# Reshaping a nanobody against a Parvularcula marina response regulator

The starting design is a 118-residue nanobody that sits against two helices and the adjoining loops of its target, a response regulator from Parvularcula marina (possibly just one domain of it).

Target: MMLQYSVSETGMKLSGFKILVLEDDPIIALDVEMSLQDYGADVVHCLSPEEALEAMTQHVFNCAVLDVNLGKNKTCADVAVRLKEYGIPFILHSGDLRRRGELIEEIGAPVVVKPSSDEQLVNCLVDHLTQTGHLSA

Starting nanobody: QVKLEESGGGLVQAGGSLRLSCAASGSTFGVKGMGWFRQAPGKEREFVADIPLSTGSTYYADSVKGRFTIYRDNYKNTVYLQMNSLKPEDTAVYYCNAVDFIRQKVYWGQGTQVTVSS

Folding the sequences together gives this model.
């Protein structure tokens, strides 16, 4: 099917944005990356919190999407702290609110629950960027 | 423009120490973080250490934890890398970088050579 069936009116909402995606499952990461790219974003995907911290020294990110649970008992916690230190807005993308509910509350960022549609993810991010003054309403 | 000038490289015996310096100058108001990378011959450039220029945590590559320390002075735009217990595998050109949030650019220095002999 050709792209003429996509909703093109939303394809520019994230134009000019460089977005950090932290997700340890490469299939989910690709889906998230493609969703954001469809709205005009430039995406850097990281599979681990270490990769994300390193990427923040090599790129200037406008916002981020963080998976909370990253396998091997790792979480997004250190990345969230560094994003807050730099004033970079972010949302959480979580498959299990019950296992990490205390961490999610402590971080205090908006949450999109997996599985999510492209629109749910992008709208949550855009709403947050607008409310924090990083995107015009 | 941000200009980065590294210094302090040289030749040192294994087990020795060096201190690298990186001075950021020019229009530095947007710079929120600075870091060190290194590139050995025939290898990709790799991350070494990072420091935010406001309050915040330093971060290190696993290969240098406990041996290297990144810190900054009162000028806020000058950072140092104290390298202790140096090993031959630390031999590389060391590059400083700076992350500028106003210009939305990462600036790199030209590098300083560190050579660790057996």
């Amino acid at each position: 099917m050709m792209l003429q069936y996509s909703v093109s009116e939303t394809g520019m909402k994230l134009s000019g944005f460089k977005i950090l995606v932290l997700e340890d499952d490469p299939i989910i990461a690709l889906d998230v990356e493609m969703s954001l790219q469809d709205y005009g974003a430039d995406v850097v995907h990281c599979l681990s919190p270490e990769e994300a911290l390193e990427a923040m020294t090599q790129h200037v990110f406008n916002c981020a999407v963080l998976d909370v649970n990253l396998g091997k008992n790792k979480t997004c916690a250190d990345v969230a702290v560094r994003l807050k230190e730099y004033g970079i807005p972010f949302i959480l993308h979580s498959g299990d609110l019950r296992r990490r509910g205390e961490l999610i509350e402590e971080i205090g960022a908006p949450v999109v629950v997996k599985p999510s549609s492209d629109e749910q993810l992008v709208n949550c991010l855009v709403d947050h960027l607008t409310q924090t003054g990083h995107l015009s309403a | 423009q941000v200009k980065l000038e590294e210094s302090g490289g040289g030749l040192v015996q294994a087990g020795g120490s060096l201190r690298l310096s990186c001075a950021a100058s020019g229009s530095t108001f947007g710079v929120k973080g600075m870091g060190w990378f290194r590139q050995a011959p025939g290898k990709e450039r790799e991350f070494v250490a990072d420091i935010p220029l406001s309050t915040g945590s330093t971060y290190y590559a696993d290969s240098v934890k406990g041996r290297f320390t990144i810190y900054r002075d009162n000028y806020k735009n000058t950072v140092y890398l104290q390298m202790n217990s140096l090993k031959p595998e630390d031999t590389a050109v060391y590059y400083c970088n700076a992350v500028d949030f106003i210009r939305q650019k990462v600036y790199w220095g030209q590098g300083t050579q560190v050579t660790v002999s057996s």

Numbering runs sequentially along each chain, without an antibody scheme. The nanobody's CDR3 and framework residues F37 and F47 cover the target's stretch from E54 to V60. CDR1 and CDR2 meet the other helix, around target R82, E85 and Y86.

Every structure and effect on binding here is a computer prediction, not a measurement. All changes are in the nanobody, and each variant is compared with its parent, the best design so far.

## 1. K32S/V99I

K32 in CDR1 rests on target Y86 and hydrogen-bonds to its backbone, while V99 in CDR3 touches target T57. What happens with a short serine and a slightly larger isoleucine?

The variant scores far below the parent and has no reliable pose. Serine probably cannot reach as lysine does, though isoleucine may also fit poorly.

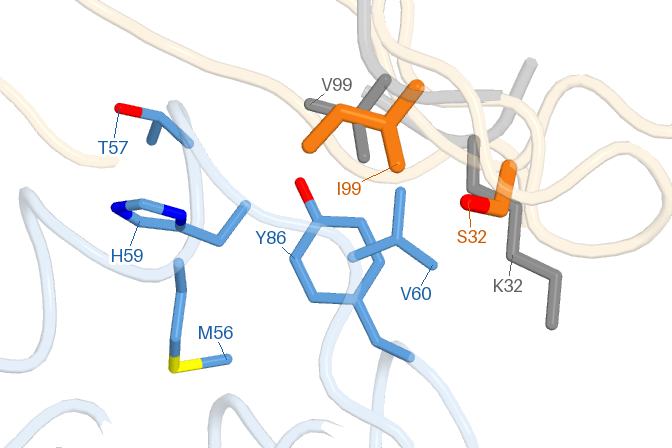
K32S/V99I near target M56, T57, V60 and Y86, with old side chains gray, new ones orange and target residues blue. Throughout, dashed lines are the polar contacts of just the one model drawn; some don't hold up in repeat predictions, and the text doesn't count them.

## 2. T58W

T58 in CDR2 only grazes target R82. How does tryptophan fare there?

It is inferior by the score, and the nanobody's placement becomes uncertain. The large ring may disturb neighboring binder residues S57 and Y59, which both contact the target.

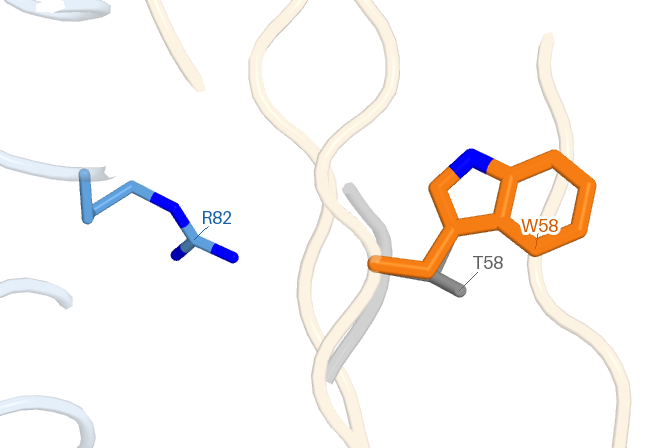
T58W beside target R82.

## 3. G56L

G56 in CDR2 brushes target E85. What does a leucine side chain do?

The score is about level, and the parent stays. Leucine finds no lasting contact, although binder D50 gains a hydrogen bond to target Y86. The position seems to have room but little to grip.

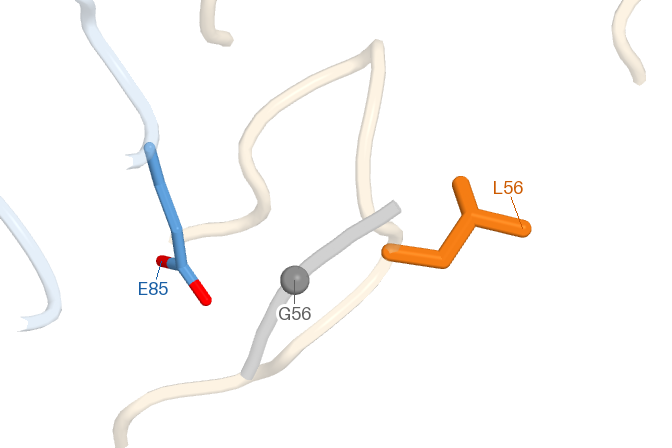
G56L near target E85.

## 4. S57Q

S57 in CDR2 makes backbone hydrogen bonds with target R82 and E85. How does the longer glutamine compare?

It scores below the parent, with no dependable pose. The loop lies close to the helix here, so a longer side chain may push the two apart.

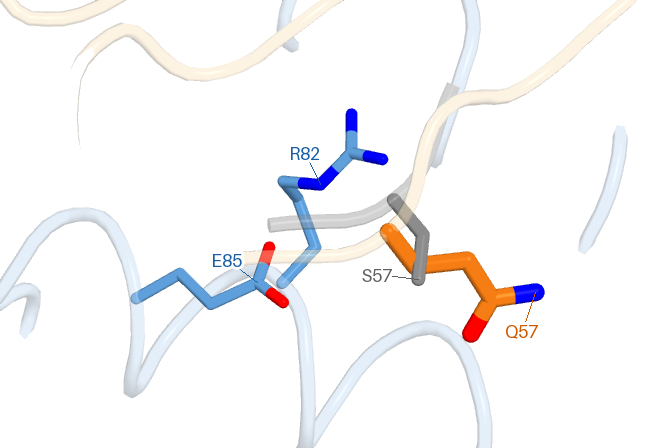
S57Q beside target R82 and E85.

## 5. V99Y/F101M

In CDR3, V99 touches target T57, and F101 lies against target V60, Y86 and I88. What if the first gains a ring and the second loses one?

The pair is far inferior by the score and cannot be placed confidently. Methionine may cover the hydrophobic patch less well, or tyrosine may crowd the interface.

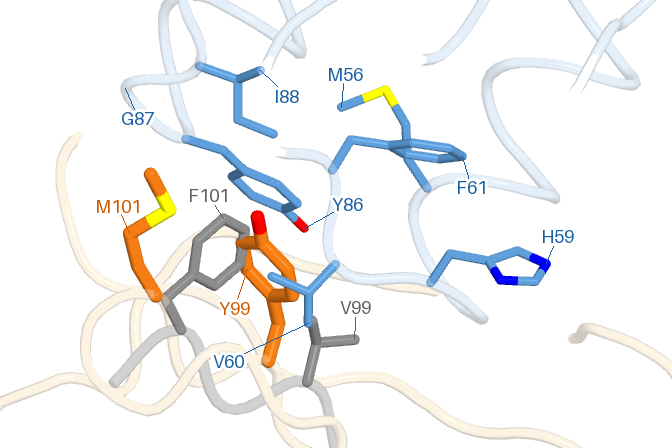
V99Y/F101M near target M56, V60, Y86 and I88.

## 6. S57T/F101N

S57 hydrogen-bonds with target R82 and E85, and F101 covers target V60, Y86 and I88. How do threonine and asparagine serve in their places?

The score falls far below the parent's, and no clear pose emerges. A small amide is chemically a poor match for a hydrophobic patch, but threonine's branching could also be responsible.

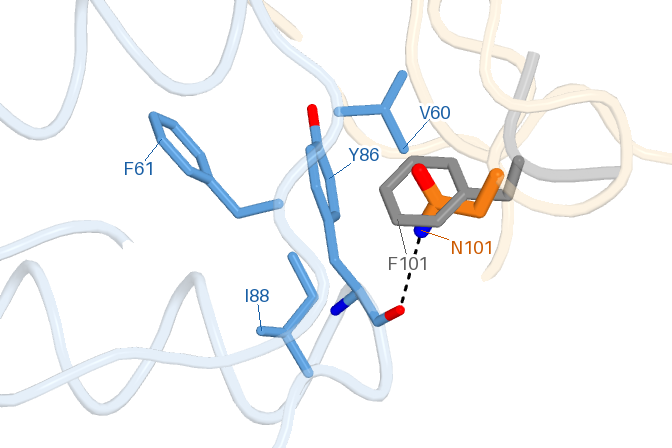
F101N beside target V60, F61, Y86 and I88.

## 7. G33V/K105R

G33 in CDR1 hardly touches target Y86, and K105 in CDR3 skims target V60. What follows from enlarging both?

This variant is far inferior by the score, with an unsettled pose. Such light contacts explain little. Glycine may supply needed space or flexibility, though the arginine is not tested separately.

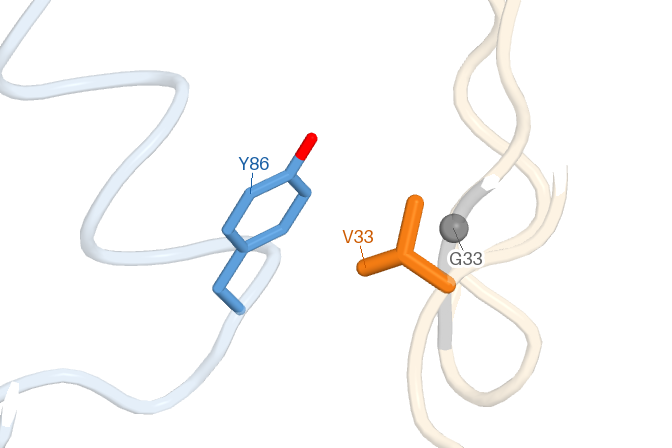
G33V near target Y86.

## 8. G56D/K105E

G56 and K105 lie at the fringe, just brushing target E85 and V60 respectively. What happens when both become acidic?

The variant scores above the parent and replaces it. D56 has no steady partner and E105 still only skims target V60, so the contacts do not explain the gain.

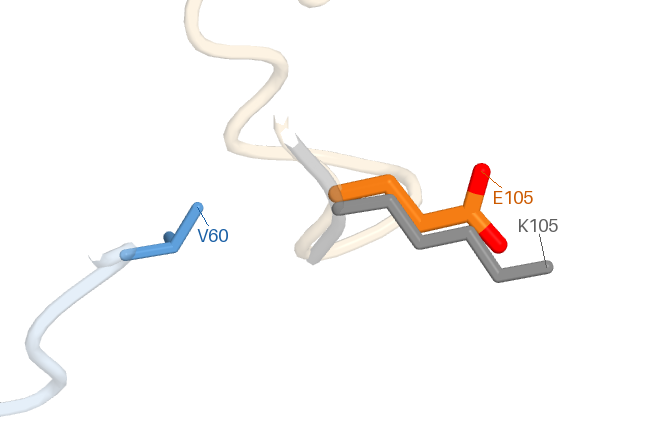
K105E near target V60.

## 9. V99R

In this parent, V99 rests against target T57 and V60. How does a long, charged arginine do there?

It is far superior by the score and is carried forward. R99 keeps both contacts and adds hydrogen bonds to target Y86 and the backbone of target M56 and T57. Binder S57 gains a further bond to target R82, and binder Q104 one to target N62. Meanwhile, binder K32 loses its bond to the target Y86 backbone, and binder T55 lets go of target E85.

Backbone carbonyls near the end of a helix often lack partners. Arginine probably has the reach and the donors to satisfy them while also tying in the second helix.

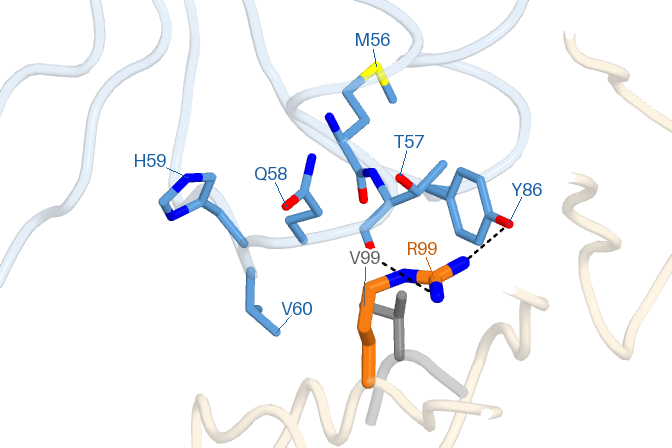
V99R among target M56, T57, V60 and Y86.

## 10. P52V/R99W

P52 in CDR2 lies against target R82 and Y86, while R99 bonds to target M56, T57 and Y86. What comes of valine and tryptophan?

Together they score far below the parent. V52 keeps proline's contacts and adds target E85. W99 rests on target T57 and Y86 but makes none of arginine's hydrogen bonds, and binder D50 loses its bond to target Y86. The missing bonds are a likely cause, although the changes are not separated.

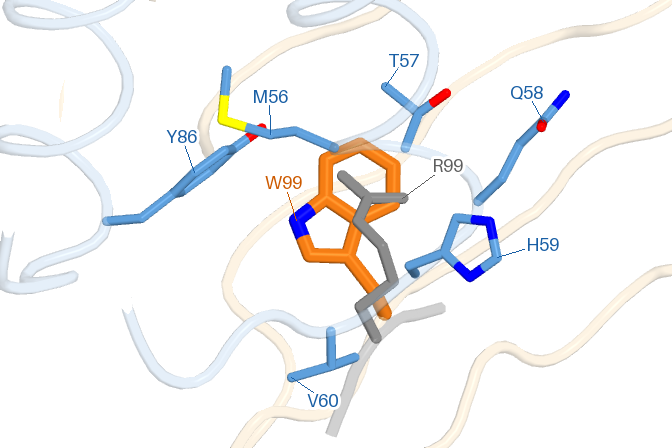
R99W among target M56, T57, V60 and Y86.

## 11. N97F/D100N

In CDR3, N97 hydrogen-bonds to the backbone of target T57, and D100 only grazes target V60. What is the effect of a ring at the first and a neutral amide at the second?

The result is far inferior by the score, and the pose is unreliable. Phenylalanine's side chain cannot make that bond and may be too bulky. Removing the aspartate's charge could matter too.

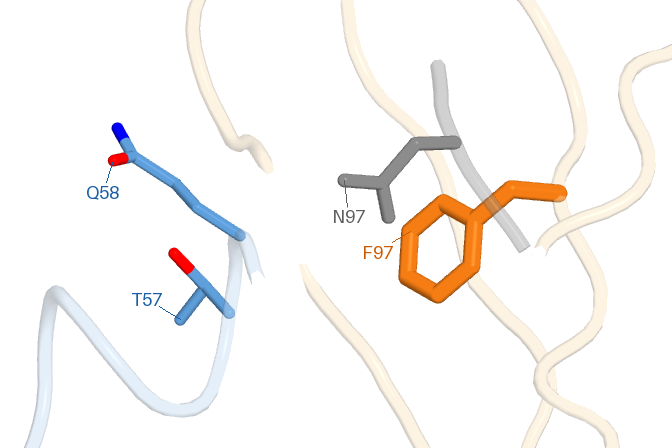
N97F beside target T57 and Q58.

## 12. K32R/P52V

K32 now simply rests on target Y86, and P52 touches target R82 and Y86. How do arginine and valine perform together?

They score above the parent, and both are kept. R32 stays against target Y86 and restores the hydrogen bond to its backbone, while V52 contacts target E85 and Y86. Either change may provide the gain. Valine's presence here also suggests that tryptophan was the main liability in variant 10.

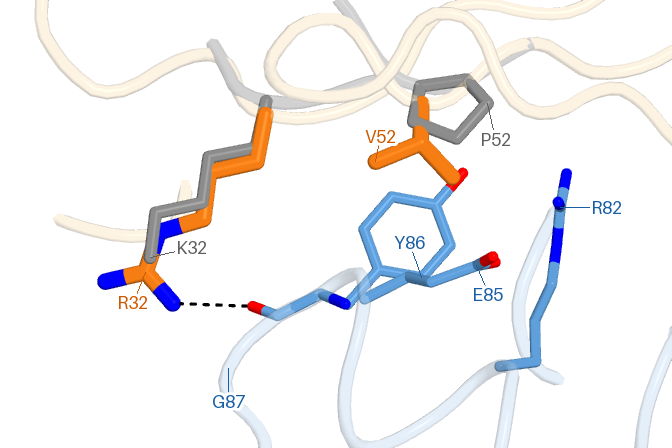
K32R/P52V near target R82, E85, Y86 and G87.

## 13. G33L/V52P

G33 sits at the edge of target Y86, and V52 touches target E85 and Y86. What if leucine replaces the glycine and proline returns?

The variant lands far below the parent, without a trustworthy pose. Earlier parents docked with proline, so suspicion falls on leucine. As in variant 7, a side chain at binder position 33 may not fit, though neither variant isolates it.

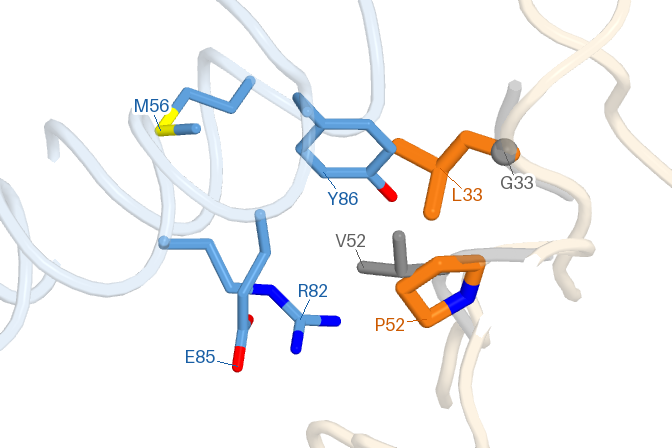
G33L/V52P, laid onto the parent's pose, near target M56, R82, E85 and Y86.

## 14. Y59F/N97P

Y59 in CDR2 leans on target L53, and N97 bonds to the target T57 backbone. What happens when both lose their polar groups?

By the score, the variant is inferior. F59 keeps target L53 and adds E54, but P97 has no stable contact. CDR2 also rearranges: binder D50 and S57 lose their salt bridge and hydrogen bonds to target R82. Binder V52 and T58 pick up that arginine and binder T55 touches target E85, apparently without making up the loss.

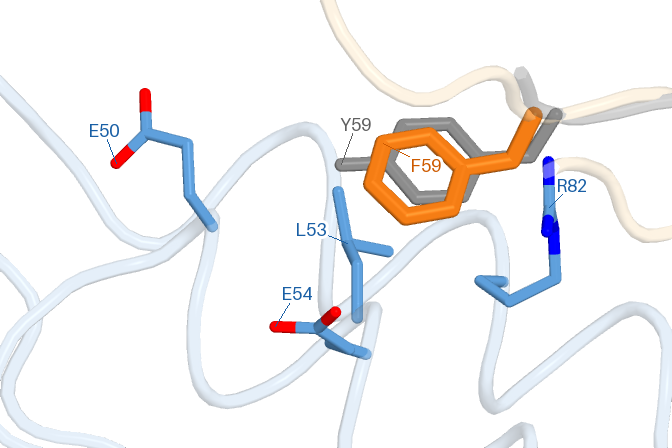
Y59F near target E50, L53, E54 and R82.

## 15. D50F/F101Y

D50 in CDR2 touches target T57, forms a salt bridge with target R82 and hydrogen-bonds to target Y86. F101 covers target V60, Y86 and I88. How do phenylalanine and tyrosine compare?

They score far below the parent, and the nanobody shifts. F50 lies against target E85 and Y86, with no salt bridge. Y101 touches target L3 and V60 and bonds to the target Y86 backbone, but leaves I88. Binder R99 and Y59 find new contacts, while binder R32 loses target Y86 and binder F37 loses target Q58. Either change could have displaced the interface.

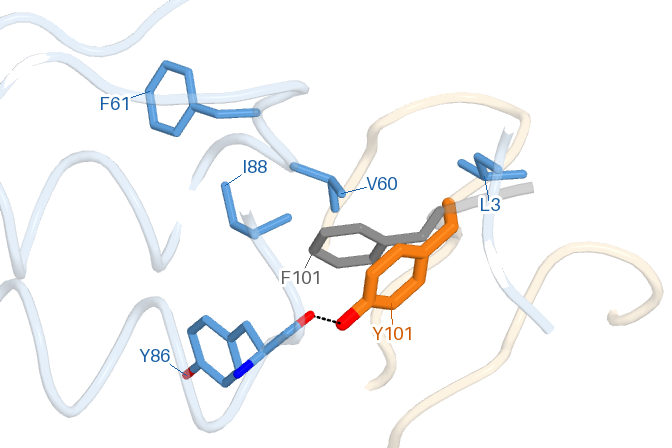
F101Y near target L3, V60, Y86 and I88.

## The best design

Variant 12 is the best overall, carrying K32R/P52V/G56D/V99R/K105E. It scores far above the start, and its interface is predicted with confidence.

Final nanobody: QVKLEESGGGLVQAGGSLRLSCAASGSTFGVRGMGWFRQAPGKEREFVADIVLSTDSTYYADSVKGRFTIYRDNYKNTVYLQMNSLKPEDTAVYYCNARDFIRQEVYWGQGTQVTVSS

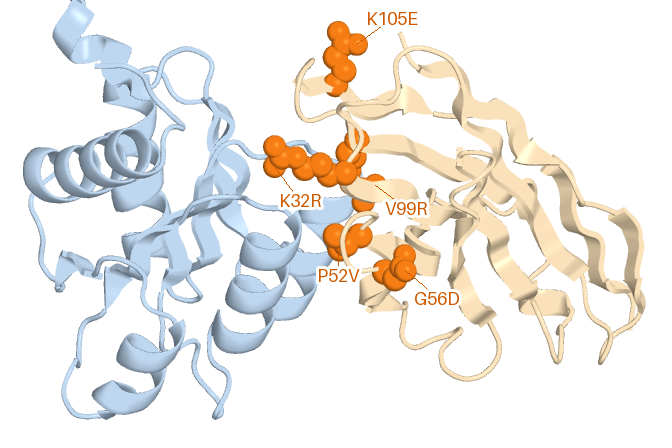
The final complex, with the target pale blue, the nanobody pale orange and side chains that differ from the start as orange spheres.

## What this target wants

The predictions favor a binder that surrounds target Y86 and supplies hydrogen bonds to the backbone around target T57. The clearest preference is arginine at binder position 99, which links both sites and is the only change to bring a gain on its own.

Elsewhere on the binder, they favor a long basic residue at 32, aspartate at 50 facing target R82, a small serine at 57 and asparagine at 97. F101 suits the hydrophobic patch of target V60, Y86 and I88, while V52 sits against target E85 and Y86. Acidic residues at 56 and 105 help as a pair, for unclear reasons.

The predictions disfavor added bulk at binder positions 33, 57 and 58, and aromatic rings in place of the polar side chains at 50, 97 and 99. Much of this evidence comes from paired changes, so those individual preferences remain inferences.